Designing a minibinder against a putative pyridoxamine 5'-phosphate oxidase domain

The target is pyridoxamine 5'-phosphate oxidase putative domain-containing protein, from Actinomycetota.

Target sequence: MSVPVDLKDLICTIQDFGLVTYLISSGLSGHPHVTHSKFEIIERSLVFNIGKKSTKNIEQNPNCSLLWPPNKSGGYNLIVDGIMEKFEDDAGQWKFHSNSAILHRTAELSSPGAAGNCVPDCKPV

Starting binder: SELREAYRDFKNGPLTLFQMKIIFLYYYKQEEKELIGAENFDEAAFEEFKERVFAMNREEFEALMDRYLQ

Predicted structure:
């Protein structure tokens, strides 16, 4: 289930989830790099201090995604897509400009009603 | 419906009050646009309504949701 978040409401939504997120970057290779990153909210923008690998990716491809997992099991993920741009001339600081946001969660594995339940079957070989 | 299922999960604990308000406002806007036509939808009135919903405490919001989902 996905519910679009109006960008006007995004800063408040982010504050409800918290000021730490998973930052996903890829660069020219397309292989994703994931870091758990703190940020600050400055003038309605997210400002990150970014390490060397993520910086290399972002310089090659400014498109990034941010993921907040649910605060509690069964809740929604917050997923934000956007682009990074250099924040001032300070090395390692980047401003994230949000382009879209959704609240997302997977459907429950157990079906209500007469349909049977699906159980995991993970056995070592 | 997705709104009813989300409201059940809000009452049972995994959703925050703020998240439930965001979800409600999305479906409210879609239903209102369907009812009166998208060209007749008053964005300013909706924004005022949204601010009132954000200001509600849990009890006030649950009363609104219970009426809306009748």
């Amino acid at each position: 289930m996905s519910v679009p978040v109006d960008l006007k409401d995004l800063i408040c939504t982010i504050q409800d989830f918290g000021l730490v997120t998973y930052l996903i970057s890829s660069g020219l290779s397309g292989h994703p790099h994931v870091t758990h990153s703190k940020f600050e909210i400055i003038e309605r923008s997210l400002v990150f201090n970014i390490g060397k690998k993520s910086t290399k990716n972002i310089e090659q491809n400014p498109n990034c995604s941010l993921l907040w997992p649910p605060n509690k099991s069964g809740g929604y993920n917050l997923i934000v897509d956007g682009i990074m741009e250099k924040f001032e001339d300070d090395a390692g600081q980047w401003k994230f400009h949000s382009n879209s946001a959704i609240l997302h969660r997977t459907a429950e594995l157990s079906s209500p009603g007469a349909a049977g339940n699906c159980v995991p079957d993970c056995k070592p070989v | 419906s997705e709104l009813r299922e989300a409201y059940r999960d809000f009452k049972n604990g995994p959703l925050t009050l703020f998240q439930m308000k965001i979800i409600f406002l999305y479906y409210y806007k879609q239903e209102e646009k369907e009812l009166i036509g998208a060209e007749n939808f008053d964005e300013a009135a909706f924004e005022e309504f949204k601010e009132r919903v954000f200001a509600m405490n849990r009890e006030e919001f649950e009363a609104l949701m219970d009426r809306y989902l009748q």

Every structure and every effect on binding described here comes from computation, not from experiment.

Round 1 makes F18H in helix 2 of the binder, and predicted affinity increases. Phe18 rests against target Cys12, Thr13 and Asp16. His18 keeps these contacts and adds hydrogen bonds to the side chain and backbone of Thr13, so a polar ring appears to suit this partly polar patch. This design becomes the running best.

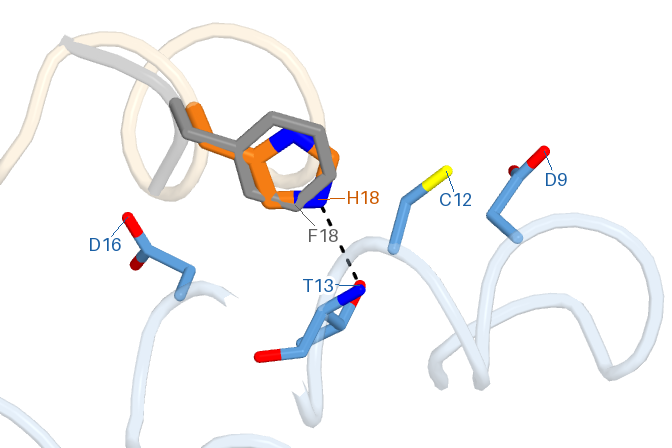
F18H beside target Cys12, Thr13 and Asp16, with the old side chain gray, the new one orange and target residues blue. Only one of the repeated predictions is pictured each time, with dashes for its possible hydrogen bonds; the text goes by what most predictions agree on, which may be fewer bonds.

Round 2 tries P14Y, I22V, K50R and F54M on the running best, and the variant is predicted to bind worse. Tyr14 covers more of the target's Lys72 to Gly75 loop, and Val22 adds target Val5. In helix 3, however, Arg50 lacks the salt bridge of Lys50 to target Asp6, and Met54 only grazes target Asp9. These losses may outweigh the gains, and the substitutions are dropped.

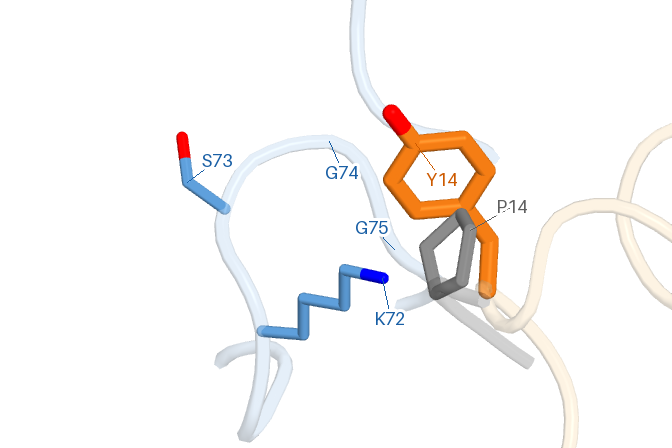
P14Y beside the target loop from Lys72 to Gly75.

In round 3, I23E in helix 2 decreases predicted affinity. Ile23 lies against target Val3, Tyr76 and Leu103. Glu23 forms a hydrogen bond to Tyr76 but leaves Leu103, and binder Gln19 loses its hydrogen bond to target Asp16. Burying a charge in this hydrophobic patch probably costs more than the new bond returns, and Ile23 stays.

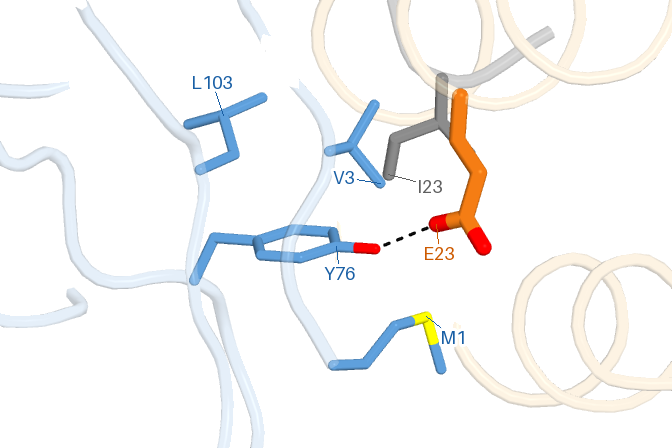
I23E among target Val3, Tyr76 and Leu103.

Round 4 combines E5M, L15Y, H18F and F54L, and predicted affinity decreases sharply. Restoring Phe18 removes the hydrogen bonds to target Thr13, which round 1 suggests is part of the cost. Leu54 also loses target Asp9, and Tyr15 keeps target Tyr76 but not Gly75. None is kept.

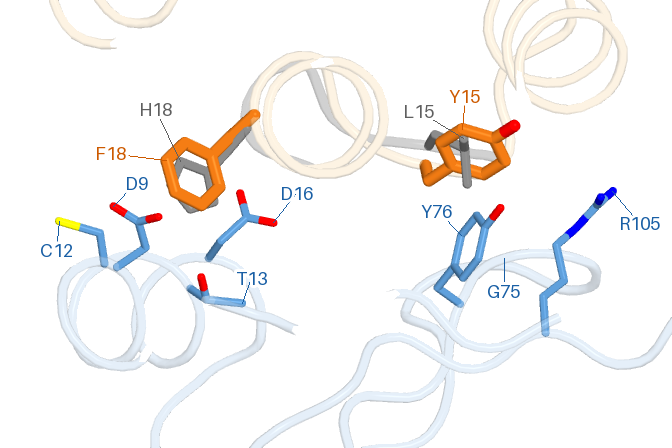
H18F and L15Y with target Thr13, Asp16, Gly75 and Tyr76.

With E2V, A6R, G13K and K50E, the round 5 variant is predicted to bind far worse. Lys50 pairs with target Asp6 and Asp9, whereas Glu50, despite bridging to target Lys8, puts a negative charge beside that Asp9. Lys13 likewise approaches the positive target Arg105. Repulsion is a plausible cause, and the running best stands.

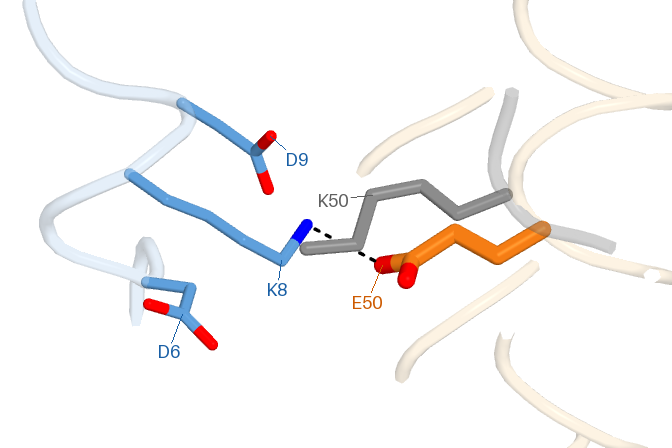
K50E near target Asp6, Lys8 and Asp9.

Round 6 introduces E2S, Y26L, Y27F and K50Q, with a large decrease in predicted affinity. In the running best, Glu2 touches target Met1, Tyr26 covers target Val3 and Pro4, and Lys50 supplies salt bridges. The variant cannot be placed reliably on the target, so its contacts offer no explanation. It is discarded.

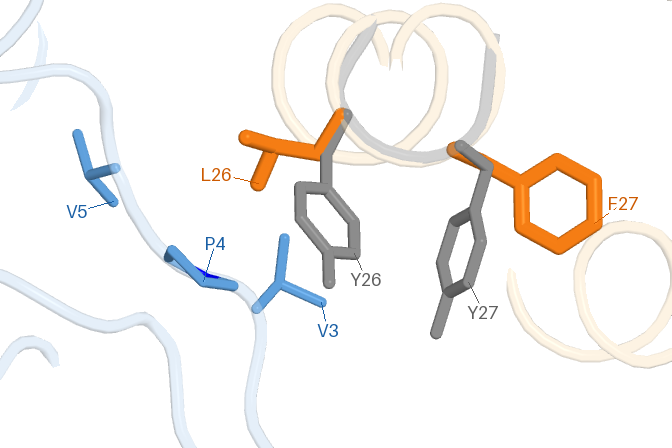
Y26L and Y27F laid onto the earlier design's pose, near target Val3, Pro4 and Val5.

Round 7 makes D9E, P14S, H18N and I23F, and the result is predicted to bind much worse. Glu9 retains the salt bridge to target Arg105, and Phe23 still occupies the hydrophobic patch. Asn18, though, lacks the hydrogen bonds to target Thr13, and binder Gln19 loses target Asp16 and Phe17. Weaker polar anchoring of helix 2 may be responsible, and the set is dropped.

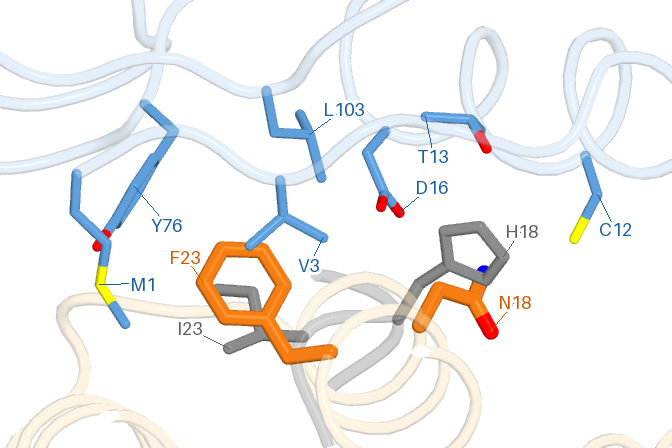
I23F and H18N with target Val3, Thr13, Asp16, Tyr76 and Leu103.

In round 8, E5D, A6I, D9G and F54Y greatly decrease predicted affinity. Gly9 removes the salt bridge from helix 1 to target Arg105, and glycine also tends to destabilize helices. A new hydrogen bond from Tyr54 to target Asp9 apparently cannot compensate. The running best is unchanged.

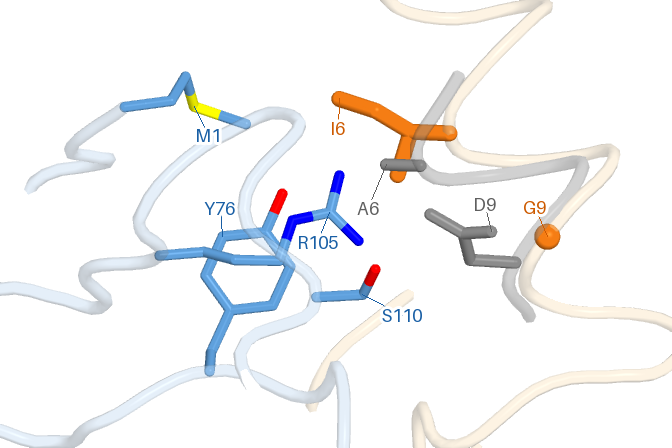
A6I and D9G near target Met1, Tyr76 and Arg105.

Round 9 combines E5R, E34R, E48R and F61L, and the variant is predicted to bind better. Glu5 hardly reaches the target, but Arg5 lies along target Arg105 and Glu108 and forms a hydrogen bond to the backbone of Thr106, despite the like charge of Arg105. The other three positions make no lasting target contact, so Arg5 is the likeliest contributor, although it is not tested alone. All four enter the running best.

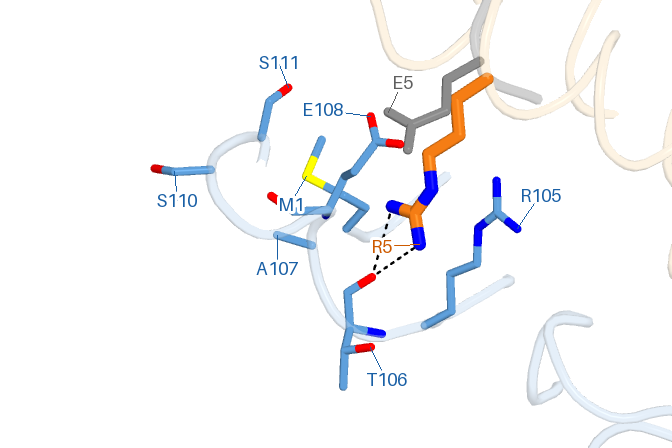
E5R beside target Arg105, Thr106 and Glu108.

Round 10 tries E2Q, R5G, D9E and F54R, and predicted affinity decreases steeply. Gly5 gives up every contact of Arg5, and Gln2 lacks the bonds that Glu2 now makes to target Tyr76 and Arg105. Arg54 pairs with target Asp6 and Asp9, but binder Lys50 loses its bridge to the latter. Helix 1 has probably lost too much of its grip, and nothing is carried forward.

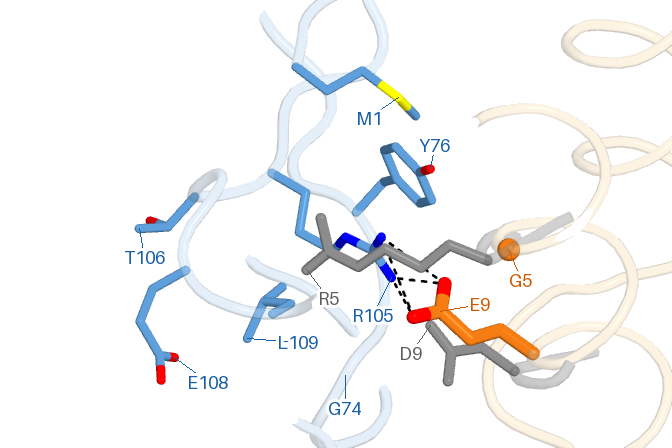
R5G and D9E near target Tyr76, Arg105, Thr106 and Glu108.

The round 11 variant, with A6Q, P14S, L15H and Y26I, is predicted to bind far worse. His15 and Ile26 keep their predecessors' partners, and Gln6 gains a hydrogen bond to target Tyr76. However, Ser14 leaves target Gly74, and the unchanged binder Arg5 loses target Arg105 and Thr106, so some of the harm may be indirect. The variant is set aside.

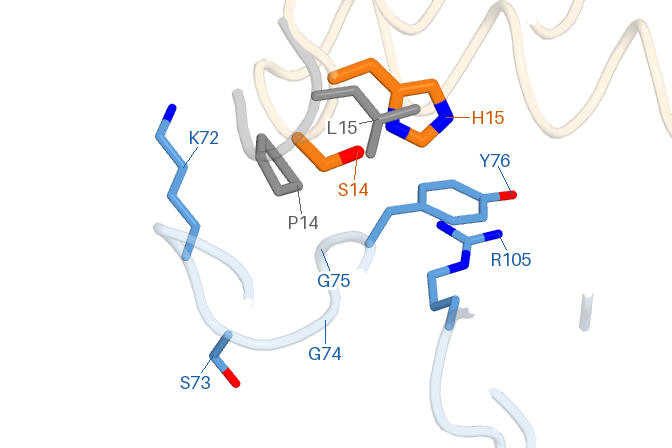
L15H and P14S near target Gly74, Gly75 and Tyr76.

Round 12 makes L35R in helix 2, and predicted affinity is essentially unchanged. Neither side chain holds a contact with the target, which fits a position outside the interface. Leu35 stays.

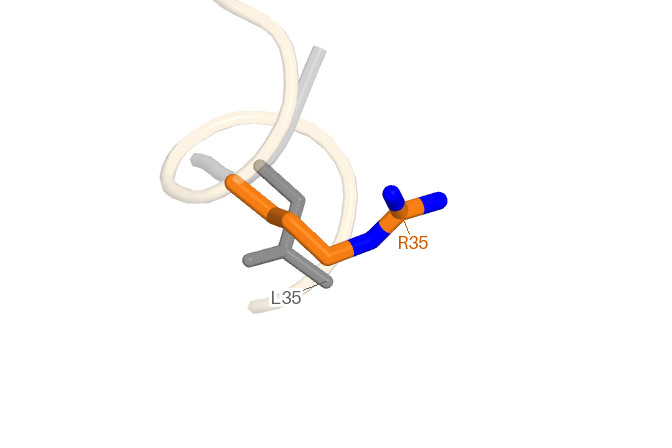
L35R, with no target residue close enough to be drawn.

In round 13, E2W, P14D, I22M and Y27L bring a large decrease in predicted affinity. Trp2 cannot reproduce the bonds of Glu2 to target Tyr76 and Arg105. Met22 trades target Asp9 for Val5, Leu27 trades target Val3 for Met1, and binder Ile23 loses target Val3 and Leu103. The hydrophobic fit seems disturbed, and the running best stands.

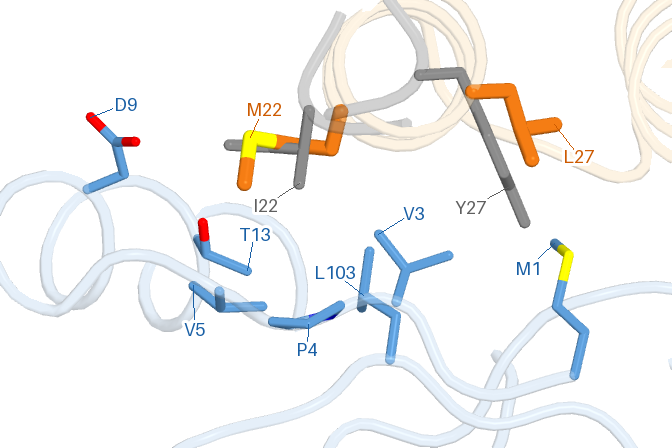
I22M and Y27L with target Met1, Val3, Val5, Asp9 and Leu103.

Round 14 introduces A6W, D9Y, I23M and K50N, and the design is predicted to bind much worse. Met23 keeps the partners of Ile23. Tyr9, however, replaces the salt bridge to target Arg105 with a hydrogen bond and packing, while Asn50 abandons target Asp6 and Asp9. Lost charge pairing at both sites is a likely cause, and none is kept.

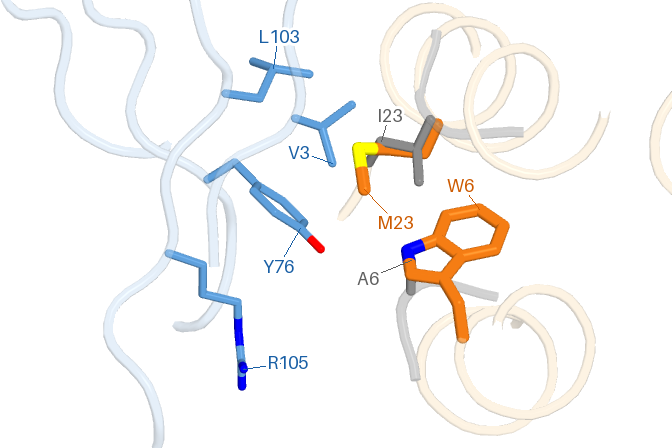
I23M and A6W near target Val3, Tyr76, Leu103 and Arg105.

With T16S in the binder's loop, the round 15 variant is predicted to bind about as well as the running best. Ser16 keeps the hydrogen bond to target Asp16 without threonine's packing, suggesting that the methyl group adds little. Thr16 is retained.

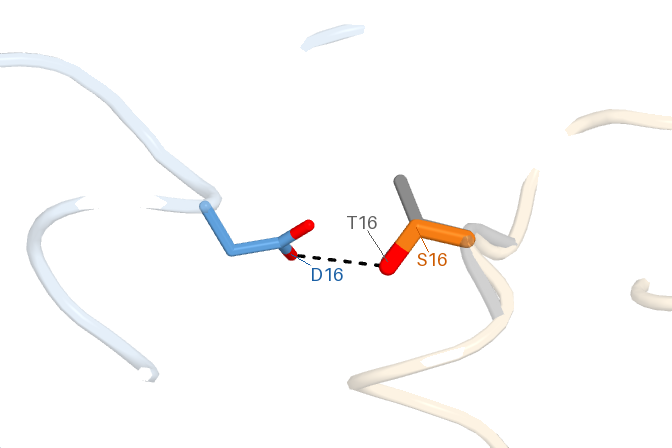
T16S beside target Asp16.

Round 16 makes R5K, R8K, Q19F and K50Q, and predicted affinity decreases greatly. All four original residues make polar contacts, including Arg8 with target Glu108 and Gln19 with target Asp16. The modelled complex is too uncertain to show which survive, and the variant is discarded.

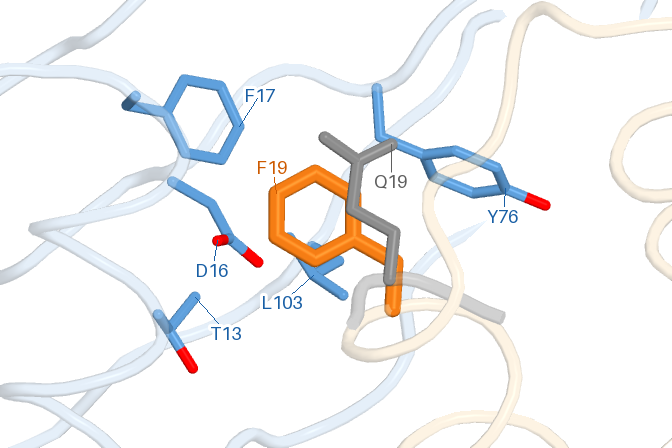
Q19F near target Thr13, Asp16 and Phe17.

Round 17 combines P14I, L15V, T16S and Y26H, and predicted affinity increases. The partners stay the same: Ile14 meets target Gly74, Val15 target Tyr76, Ser16 target Asp16, and His26 target Val3 and Pro4. The contacts therefore do not explain the gain, and T16S alone made little difference. All four are carried forward.

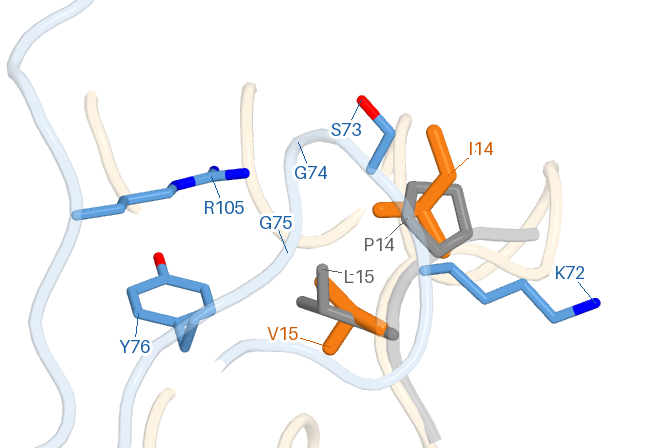
P14I and L15V beside target Gly74, Gly75 and Tyr76.

The round 17 design is the best overall and is predicted to bind far better than the starting binder, in a confidently modelled complex. It carries E5R, P14I, L15V, T16S, F18H, Y26H, E34R, E48R and F61L.

Final binder: SELRRAYRDFKNGIVSLHQMKIIFLHYYKQEEKRLIGAENFDEAAFERFKERVFAMNREELEALMDRYLQ

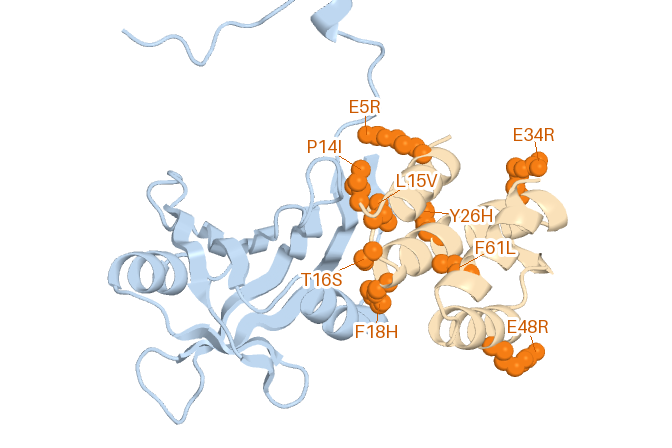
The final complex, with the target pale blue, the binder pale orange and side chains that differ from the start as orange spheres.

The predictions favor a hydrophobic center surrounded by well-matched polar groups. At the center, binder Ile22 and Ile23 together cover target Val3, Tyr76 and Leu103, with a ring at position 26 over target Val3 and Pro4. Beside them, histidine at 18 bonds to target Thr13, the one gain traced to a single substitution, while Gln19 and a hydroxyl at 16 engage target Asp16. Aliphatic side chains at 14 and 15 suit the target loop from Gly74 to Tyr76.

At the edges, the favored design sets Glu2 and Asp9 against target Arg105, arginines at 5 and 8 toward target Thr106 and Glu108, and Lys50 against target Asp6 and Asp9, with Phe54 alongside. The predictions argue against a negative charge at binder position 23. They also disfavor glycine at 5 or 9 and replacement of Lys50 or Phe54, although these warnings rest on substitutions made in groups.